Interface mutations in a nanobody modelled against a putative zinc ribbon protein

The surface covered by the binder comprised a largely hydrophobic helical face, its connecting loop and a cysteine-bearing loop near the N-terminus. The target was a putative zinc ribbon domain-containing protein from unclassified Bacteroidota, and the binder was a nanobody (VHH).

Target sequence: MEKQICQSCGITLTEENKGLNADKSQNEEYCHYCFNYGEFTEPKMTLDLQIKKLSEMAISNFNLSEDEALTMAKKTLPKLKRWQH

Starting binder: QVQLVETGGGLVQTGGSLRLSCKASGRTSSIDYVGWFRQAPGKERDFVAKINWDGGSATYADSVKGRFTISRDNASNMVYLLMNNLKPEDTAVYYCAALSLFGGASFGENNIAYWGQGTQVTVSS

Here is the predicted structure of the unmutated complex.
């Protein structure tokens, strides 16, 4: 079973959390927290800031060390379409 | 996307032992860490123990080191917390939790972890 992930933040895409294209159809690459009506919700976000944001959530919500959180975030985020040039 | 169900709670005397079990189901391949947290009446939820889903090293809160052991069985998606030498201050609702950075916990809802409903552990003197 193929699983799609948000190409901006990495979460699993579901029928309920897909973002919307400009024509209001469902976007198949980004979730609604990252992408809505054809635009990124945080257009100035950078890979480094996204890594920091996810790392801080893992530390605060699950008692990870900084090294554990960074290793997890750096394993996936740089590979996502939004962050590749 | 990940469901967690705890069992094994109950009443035990000081010095006794108890083993909590947690069954993970759903998208368990997306789990990065699994662990146990506890909440005593009137207190905030506290970390107890965690282990890397792939069977890596375990980490424990200082208050339980040497007494509690977390383990997991990949084949059955079971996570266990063996609690030895229990004390009255260990009395709490124990929650199994799974961290899945990318497993469907809402990024905008400030949560990358899944939680069970909890199981009560009561340690009598």
């Amino acid at each position: 079973m193929e699983k799609q992930i948000c190409q901006s933040c990495g979460i699993t895409l579901t029928e309920e959390n897909k973002g919307l294209n400009a024509d209001k159809s469902q976007n198949e690459e980004y979730c609604h927290y990252c992408f809505n009506y054809g635009e990124f919700t945080e257009p100035k976000m950078t890979l480094d800031l996204q890594i920091k944001k996810l790392s801080e959530m893992a530390i605060s919500n699950f008692n990870l060390s900084e090294d554990e959180a960074l290793t997890m975030a750096k394993k996936t985020l740089p590979k996502l379409k939004r962050w590749q040039h | 996307q990940v469901q967690l169900v705890e069992t094994g709670g109950g009443l035990v005397q000081t010095g006794g032992s108890l083993r909590l079990s947690c069954k993970a189901s759903g998208r368990t391949s997306s789990i990065d860490y699994v662990g146990w947290f506890r909440q005593a009446p009137g207190k905030e939820r506290d970390f107890v123990a965690k282990i890397n889903w792939d069977g890596g090293s375990a980490t424990y809160a200082d208050s339980v080191k040497g007494r509690f052991t977390i383990s997991r069985d990949n084949a059955s998606n079971m996570v266990y917390l063996l609690m030895n030498n229990l004390k009255p201050e260990d009395t709490a609702v124990y929650y199994c939790a799974a961290l899945s950075l990318f497993g469907g916990a809402s990024f905008g809802e400030n949560n990358i972890a899944y939680w069970g409903q909890g199981t009560q552990v009561t340690v009598s003197s």

Nothing was measured in a laboratory: all structures and effects came from computational prediction. Residues were numbered sequentially along each chain, not by an antibody scheme. All mutations were in the binder, and each mutant was compared with the parent, the best design up to that point.

(1) K50Q in CDR2 was combined with A97R, G103A and G104N in CDR3. Lys50 had formed a salt bridge with target Glu68, hydrogen-bonded to the Asn63 backbone and touched Phe62 and Leu64. Ala97 had rested against target Phe62, while neither glycine had a steady partner. The mutant underperformed in silico and could not be placed reliably. A lost charge pair or crowding by arginine was plausible, but the four mutations were not separated.

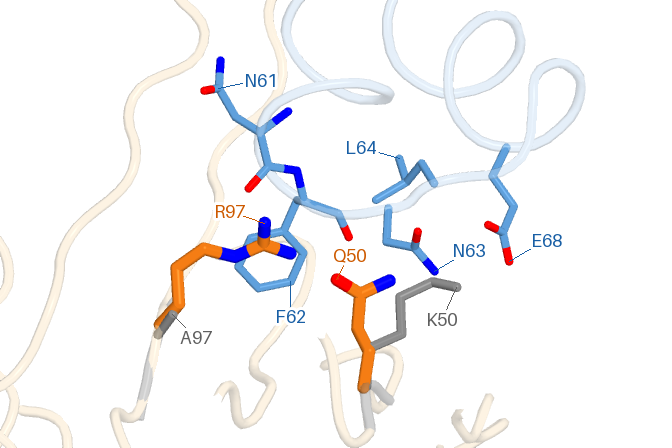
K50Q and A97R overlaid on the parent's pose near target Phe62, Asn63 and Glu68, with old side chains gray, new ones orange and target residues blue. Throughout, dashed lines are the polar contacts of just the one model drawn; the text follows the consensus of the predictions, so the two can differ.

(2) V34L in CDR1 accompanied F102S in CDR3. Val34 had grazed target Phe62; Phe102 had lain against target Cys9, Gly10, Thr76 and Leu77, with a main-chain hydrogen bond to Thr12. Predicted binding was essentially unchanged. Ser102 lost the packing but kept that bond and added another to Thr12, suggesting that the ring contributed little or that polar contact compensated.

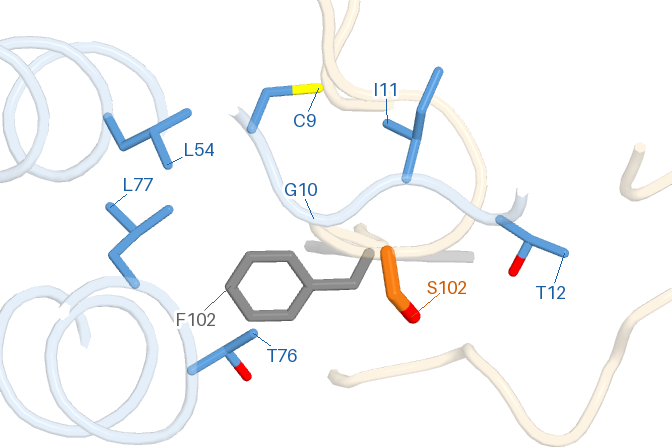
F102S beside target Cys9, Gly10, Thr12, Thr76 and Leu77.

(3) Y33F and S106V altered CDR1 and CDR3. Binder Tyr33 had contacted target Phe62, Leu64 and Met72, while Ser106 had brushed the target's own Tyr33. The predicted effect was negative, and no dependable binding geometry emerged. Each mutation removed a hydroxyl, but the parent's contacts did not explain why either would matter.

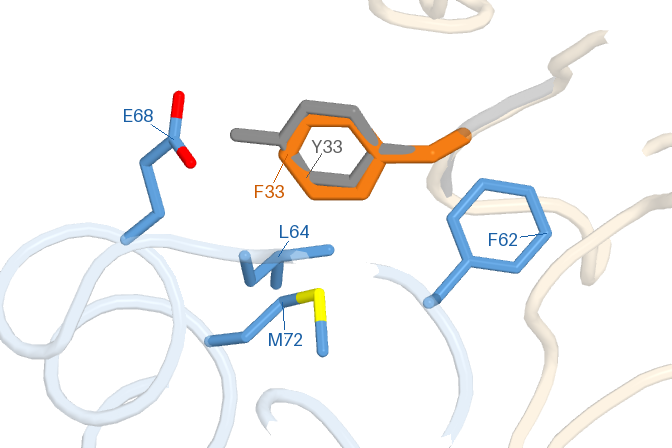
Y33F overlaid on the parent's pose, with target Phe62, Leu64, Glu68 and Met72.

(4) R27E in CDR1 was paired with N110T in CDR3. Arg27 had touched target Thr12 and the similarly charged Lys3; Asn110 had just reached target Met57 and Asn61. The pair was predicted to be tolerated, without gain. Glu27 found no stable partner and Thr110 only skimmed Met57, so lost packing may have cancelled any relief from repulsion.

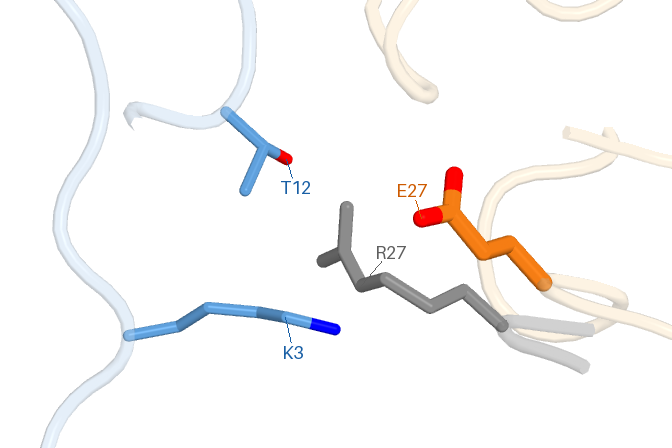
R27E with target Lys3 and Thr12.

(5) D54E lengthened a CDR2 side chain that had lacked a steady contact, and F102L replaced the ring lying against target Cys9, Gly10, Thr76 and Leu77. Predicted binding was greatly improved, and this mutant became the parent. Glu54 formed a salt bridge with target Lys75, probably reached through its extra methylene. Leu102 settled against target Gly10, Thr76 and Leu80, where a branched aliphatic group may have fitted better than a flat ring. Binder Gln1 and Arg27 also gained hydrogen bonds to target Thr12 and Gly10, respectively. Neither mutation was tested alone.

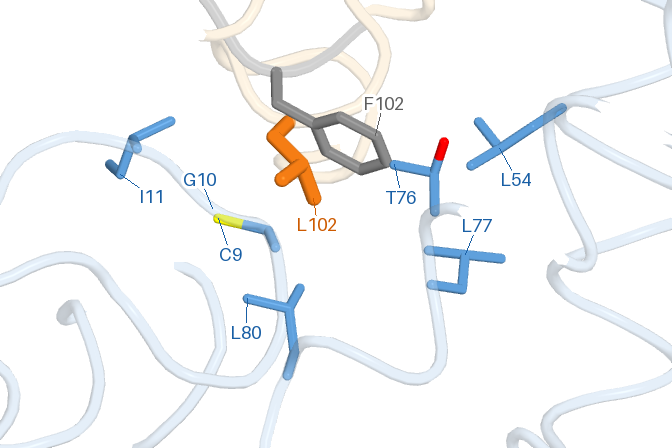
F102L among target Gly10, Thr76, Leu77 and Leu80.

(6) A105G and I112Y both lay in CDR3, where Ala105 had grazed target Leu54 and Ile112 had contacted target Met57 and Ala58. The mutant outperformed the parent in silico, and both mutations were carried forward. Tyr112 hydrogen-bonded to the target Cys9 backbone and lay across Cys9, Ile11, Leu54 and Met57, linking loop and helix. Gly105 had no steady partner, but its flexibility may have helped CDR3 settle: binder Leu99 reached target Met57, Leu102 reached target Ile5, and Gly103 gained a backbone hydrogen bond with target Gly10.

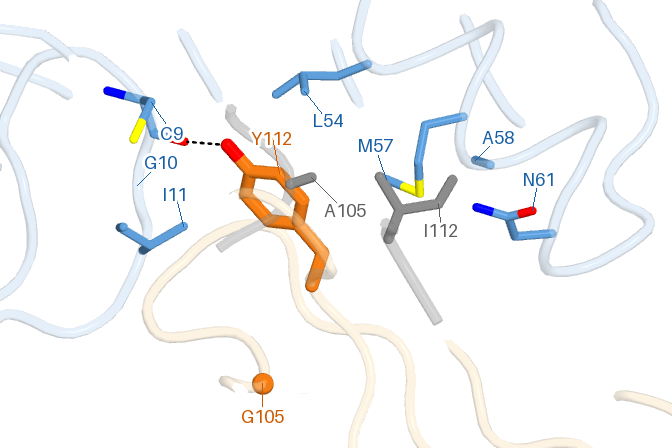
I112Y and A105G with target Cys9, Ile11, Leu54 and Met57.

(7) D32L, E54D, E109P and N110E spanned all three CDRs. Asp32 had touched target Met72 and Glu54 had paired with target Lys75. Glu109 had marginally contacted target Tyr33, as Asn110 had target Cys9, Ile11, Lys53 and Met57. The combination was predicted to be severely damaging, leaving the binder's position uncertain. Shortening Glu54 probably put Lys75 out of reach, although the other mutations could have contributed.

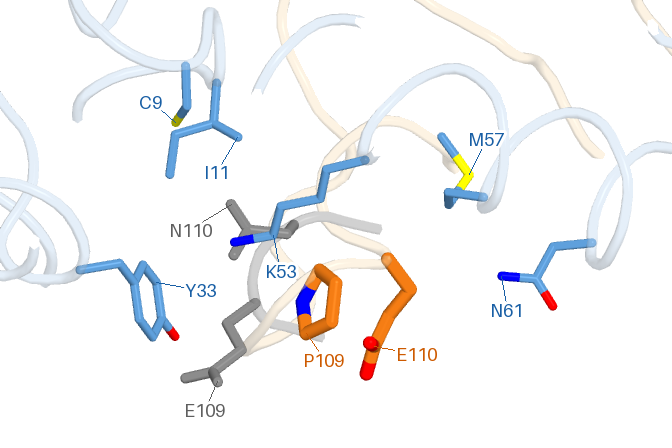
N110E and E109P near target Cys9, Tyr33, Lys53 and Met57.

(8) N110I and Y112L replaced the lightly engaged Asn110 and the tyrosine spanning target Cys9, Ile11, Leu54 and Met57. Predicted binding was reduced. Ile110 had no lasting contact, Leu112 scarcely reached target Leu54, and binder Leu99 lost target Met57. A new backbone bond between binder Gly104 and target Thr12 apparently did not make up for the lost packing and Cys9 hydrogen bond.

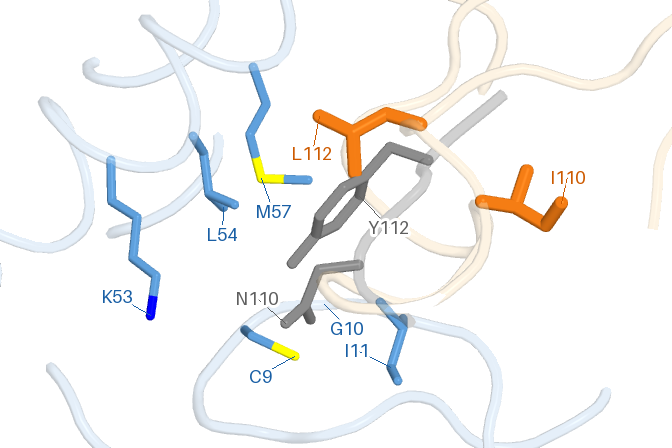
Y112L and N110I with target Cys9, Ile11, Leu54 and Met57.

(9) T59Y in CDR2 came with G103Q in CDR3. Thr59 had brushed target Glu68, whereas the Gly103 backbone had hydrogen-bonded to target Gly10 and Thr12. These mutations were expected to hurt substantially, and no reliable complex was obtained. Close backbone pairing may have required glycine's small size or flexibility, though the bulky Tyr59 was another possible cause.

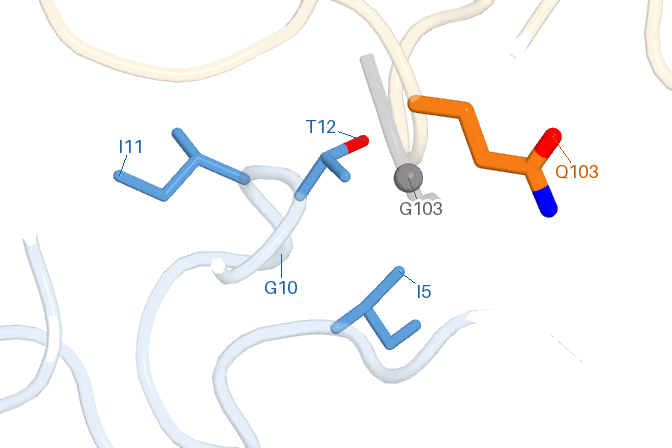
G103Q beside target Ile5, Gly10, Ile11 and Thr12.

(10) E109Q neutralized a residue at the edge of target Tyr33, and Y112I removed the ring contacting target Cys9, Ile11, Leu54 and Met57. In silico, the mutant roughly matched the parent, which was retained. The binder shifted, placing Gln109 against target Tyr33 and Ile112 against target Met57 and Ala58. Tyrosine at 112 therefore seemed dispensable here, perhaps because the new contacts compensated.

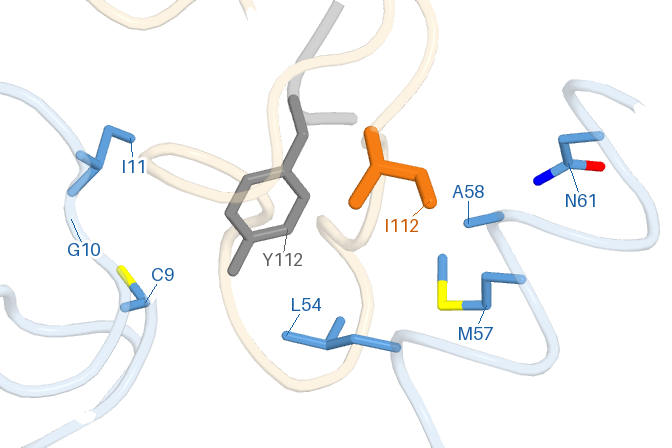
Y112I with target Cys9, Leu54, Met57 and Ala58.

(11) L102S was combined with the same Y112I mutation. Leu102 had nestled among target Ile5, Thr76 and Leu80, while Tyr112 had linked loop and helix. The predicted effect was strongly negative. The binder again shifted, with Ile112 on target Met57 and Ala58. Ser102 hydrogen-bonded to target Thr12 but lacked leucine's packing, and Gly103 lost its bond to target Gly10. Because mutant 10 had tolerated Y112I, losing Leu102 was the likelier cause.

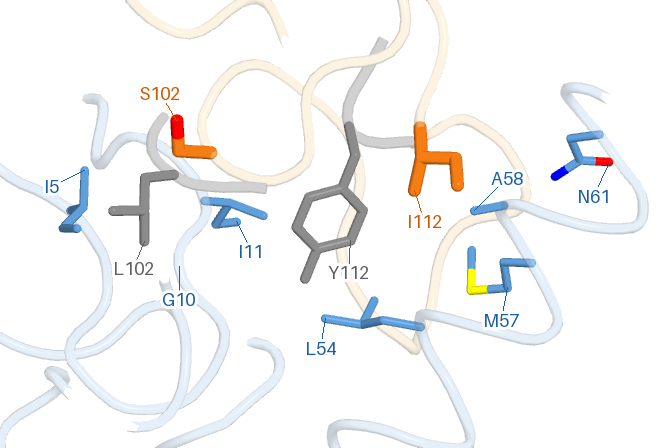
Y112I and L102S with target Ile5, Gly10, Met57 and Ala58.

(12) G103S and G104N added side chains to consecutive CDR3 glycines. Gly103 had bonded to target Gly10 and Thr12, and Gly104 had skimmed the same stretch. The mutant underperformed by a wide margin in silico and lacked a well-defined placement. Together with mutants 1 and 9, this suggested that the loop needed glycine at 103, although that position was never changed alone.

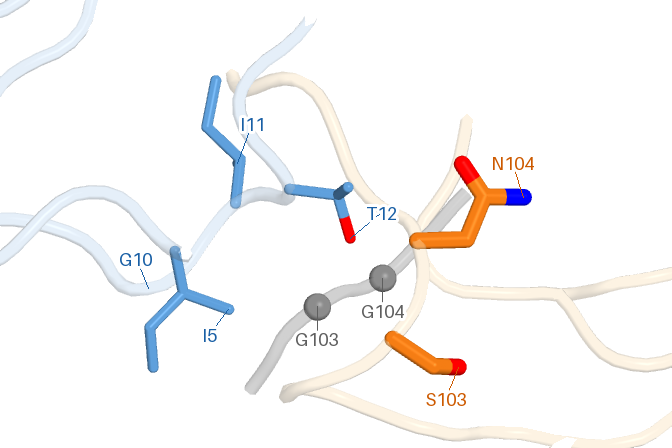
G103S and G104N beside target Gly10, Ile11 and Thr12.

(13) D32E in CDR1 joined A97N, L99F and L102I in CDR3. On the target, Asp32 had contacted Met72; Ala97, Phe62; Leu99, Met57, Phe62, Leu64 and Met72; and Leu102, Ile5, Thr76 and Leu80. Predicted binding was sharply reduced. Glu32 paired with target Lys75, but binder Glu54 lost that bridge. Phe99 kept leucine's partners and added target Ala58, whereas Ile102 lost target Ile5, and binder Asn97 and Tyr33 no longer packed closely with target Phe62. Added bulk and polarity may have disturbed an already snug hydrophobic patch.

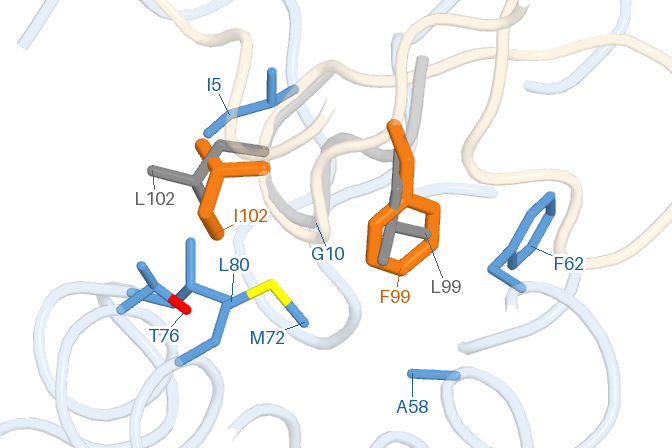
L99F and L102I with target Ile5, Phe62, Met72, Thr76 and Leu80.

(14) E109P, N111D, Y112K and Y114E remodelled the end of CDR3. Glu109, Asn111 and Tyr114 had lightly touched target Tyr33, Met57 and Thr12, respectively; Tyr112 had contacted target Cys9, Ile11, Leu54 and Met57. The set was predicted to be advantageous and defined the new parent. Pro109 rested against target Cys9 and Tyr33, perhaps also stiffening the loop. Lys112 kept the bond to the target Cys9 backbone and lay along Leu54 and Met57, presumably through its aliphatic stem. Asp111 stayed peripheral and Glu114 had no steady partner, while binder Ser29 and Asn110 gained contacts with target Glu2 and Lys53, respectively. No single mutation could be credited.

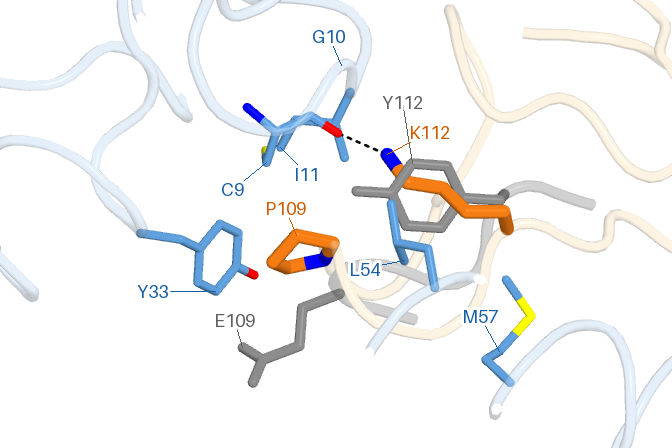
Y112K and E109P with target Cys9, Tyr33, Leu54 and Met57.

(15) V34I, E54D, L102S and P109K were introduced together. On the target, Val34 had grazed Phe62, Glu54 had paired with Lys75, Leu102 had covered Ile5, Thr76 and Leu80, and Pro109 had met Cys9 and Tyr33. They were expected to hurt considerably. Ile34 remained marginal, Asp54 and Lys109 had no stable partners, and Ser102 exchanged packing for hydrogen bonds to target Thr12. CDR1 also lost polar contacts with target Glu2 and Lys3, so several losses probably accumulated.

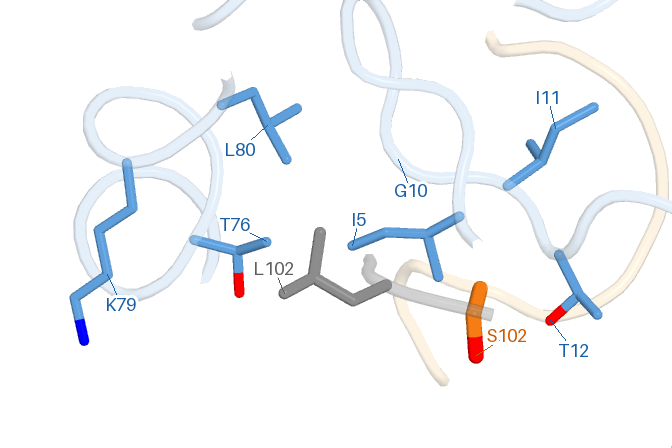
L102S among target Ile5, Thr12, Thr76 and Leu80.

(16) V34Y enlarged the residue bordering target Phe62, and P109A removed the ring resting on target Cys9 and Tyr33. The mutant underperformed the parent in silico. Tyr34 still hardly reached Phe62, and Ala109 retained only Cys9. Lost proline packing or strain from the larger residue within the nanobody could have been responsible.

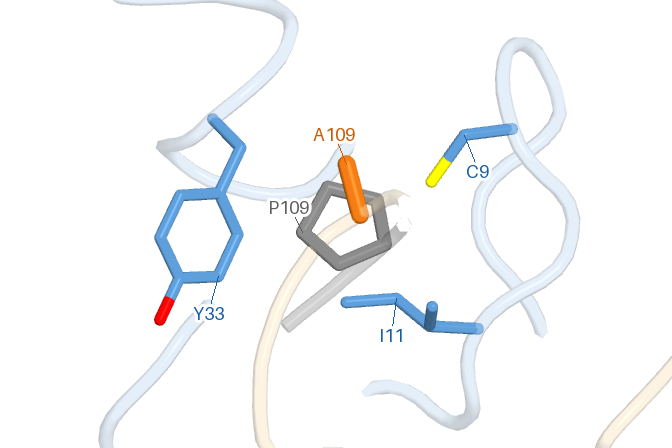
P109A with target Cys9, Ile11 and Tyr33.

Mutant 14 was the best design overall, with predicted binding greatly improved over the start and a confidently modelled interface. Relative to the starting binder, it carried D54E, F102L, A105G, E109P, N111D, I112K and Y114E.

Final binder: QVQLVETGGGLVQTGGSLRLSCKASGRTSSIDYVGWFRQAPGKERDFVAKINWEGGSATYADSVKGRFTISRDNASNMVYLLMNNLKPEDTAVYYCAALSLLGGGSFGPNDKAEWGQGTQVTVSS

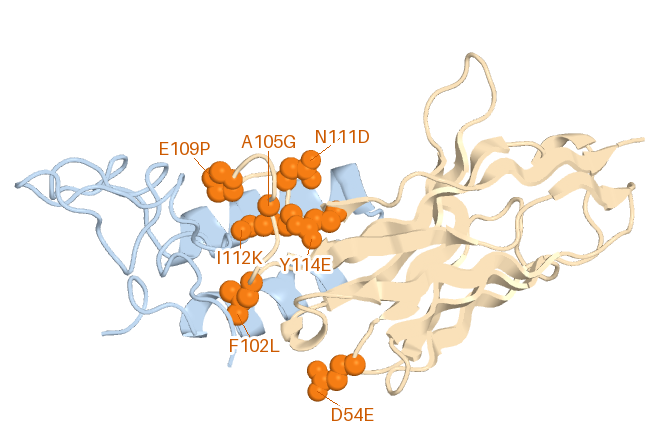
The final complex, with the target pale blue, the binder pale orange and side chains differing from the start as orange spheres.

The predictions favored a close hydrophobic fit around target Phe62, Leu64 and Met72, supplied by binder Tyr33, Phe37, a small Ala97, Leu99 and Leu101. At its rim they favored long charged side chains: binder Lys50 for target Glu68, and glutamate rather than aspartate at binder position 54 for target Lys75.

In CDR3, the favored residues were Leu102 against target Ile5, Thr76 and Leu80, Gly103 for backbone bonds to target Gly10 and Thr12, and Pro109 against target Cys9 and Tyr33. Binder position 112 was more permissive: lysine and tyrosine each reached the target Cys9 backbone while covering Met57, and isoleucine could be tolerated in a shifted arrangement.

Although all mutations were assessed in combination, the predictions argued against a side chain at binder position 103, serine in place of Leu102, leucine at 112, a shorter acid at 54, and extra bulk or polarity at 97 and 99.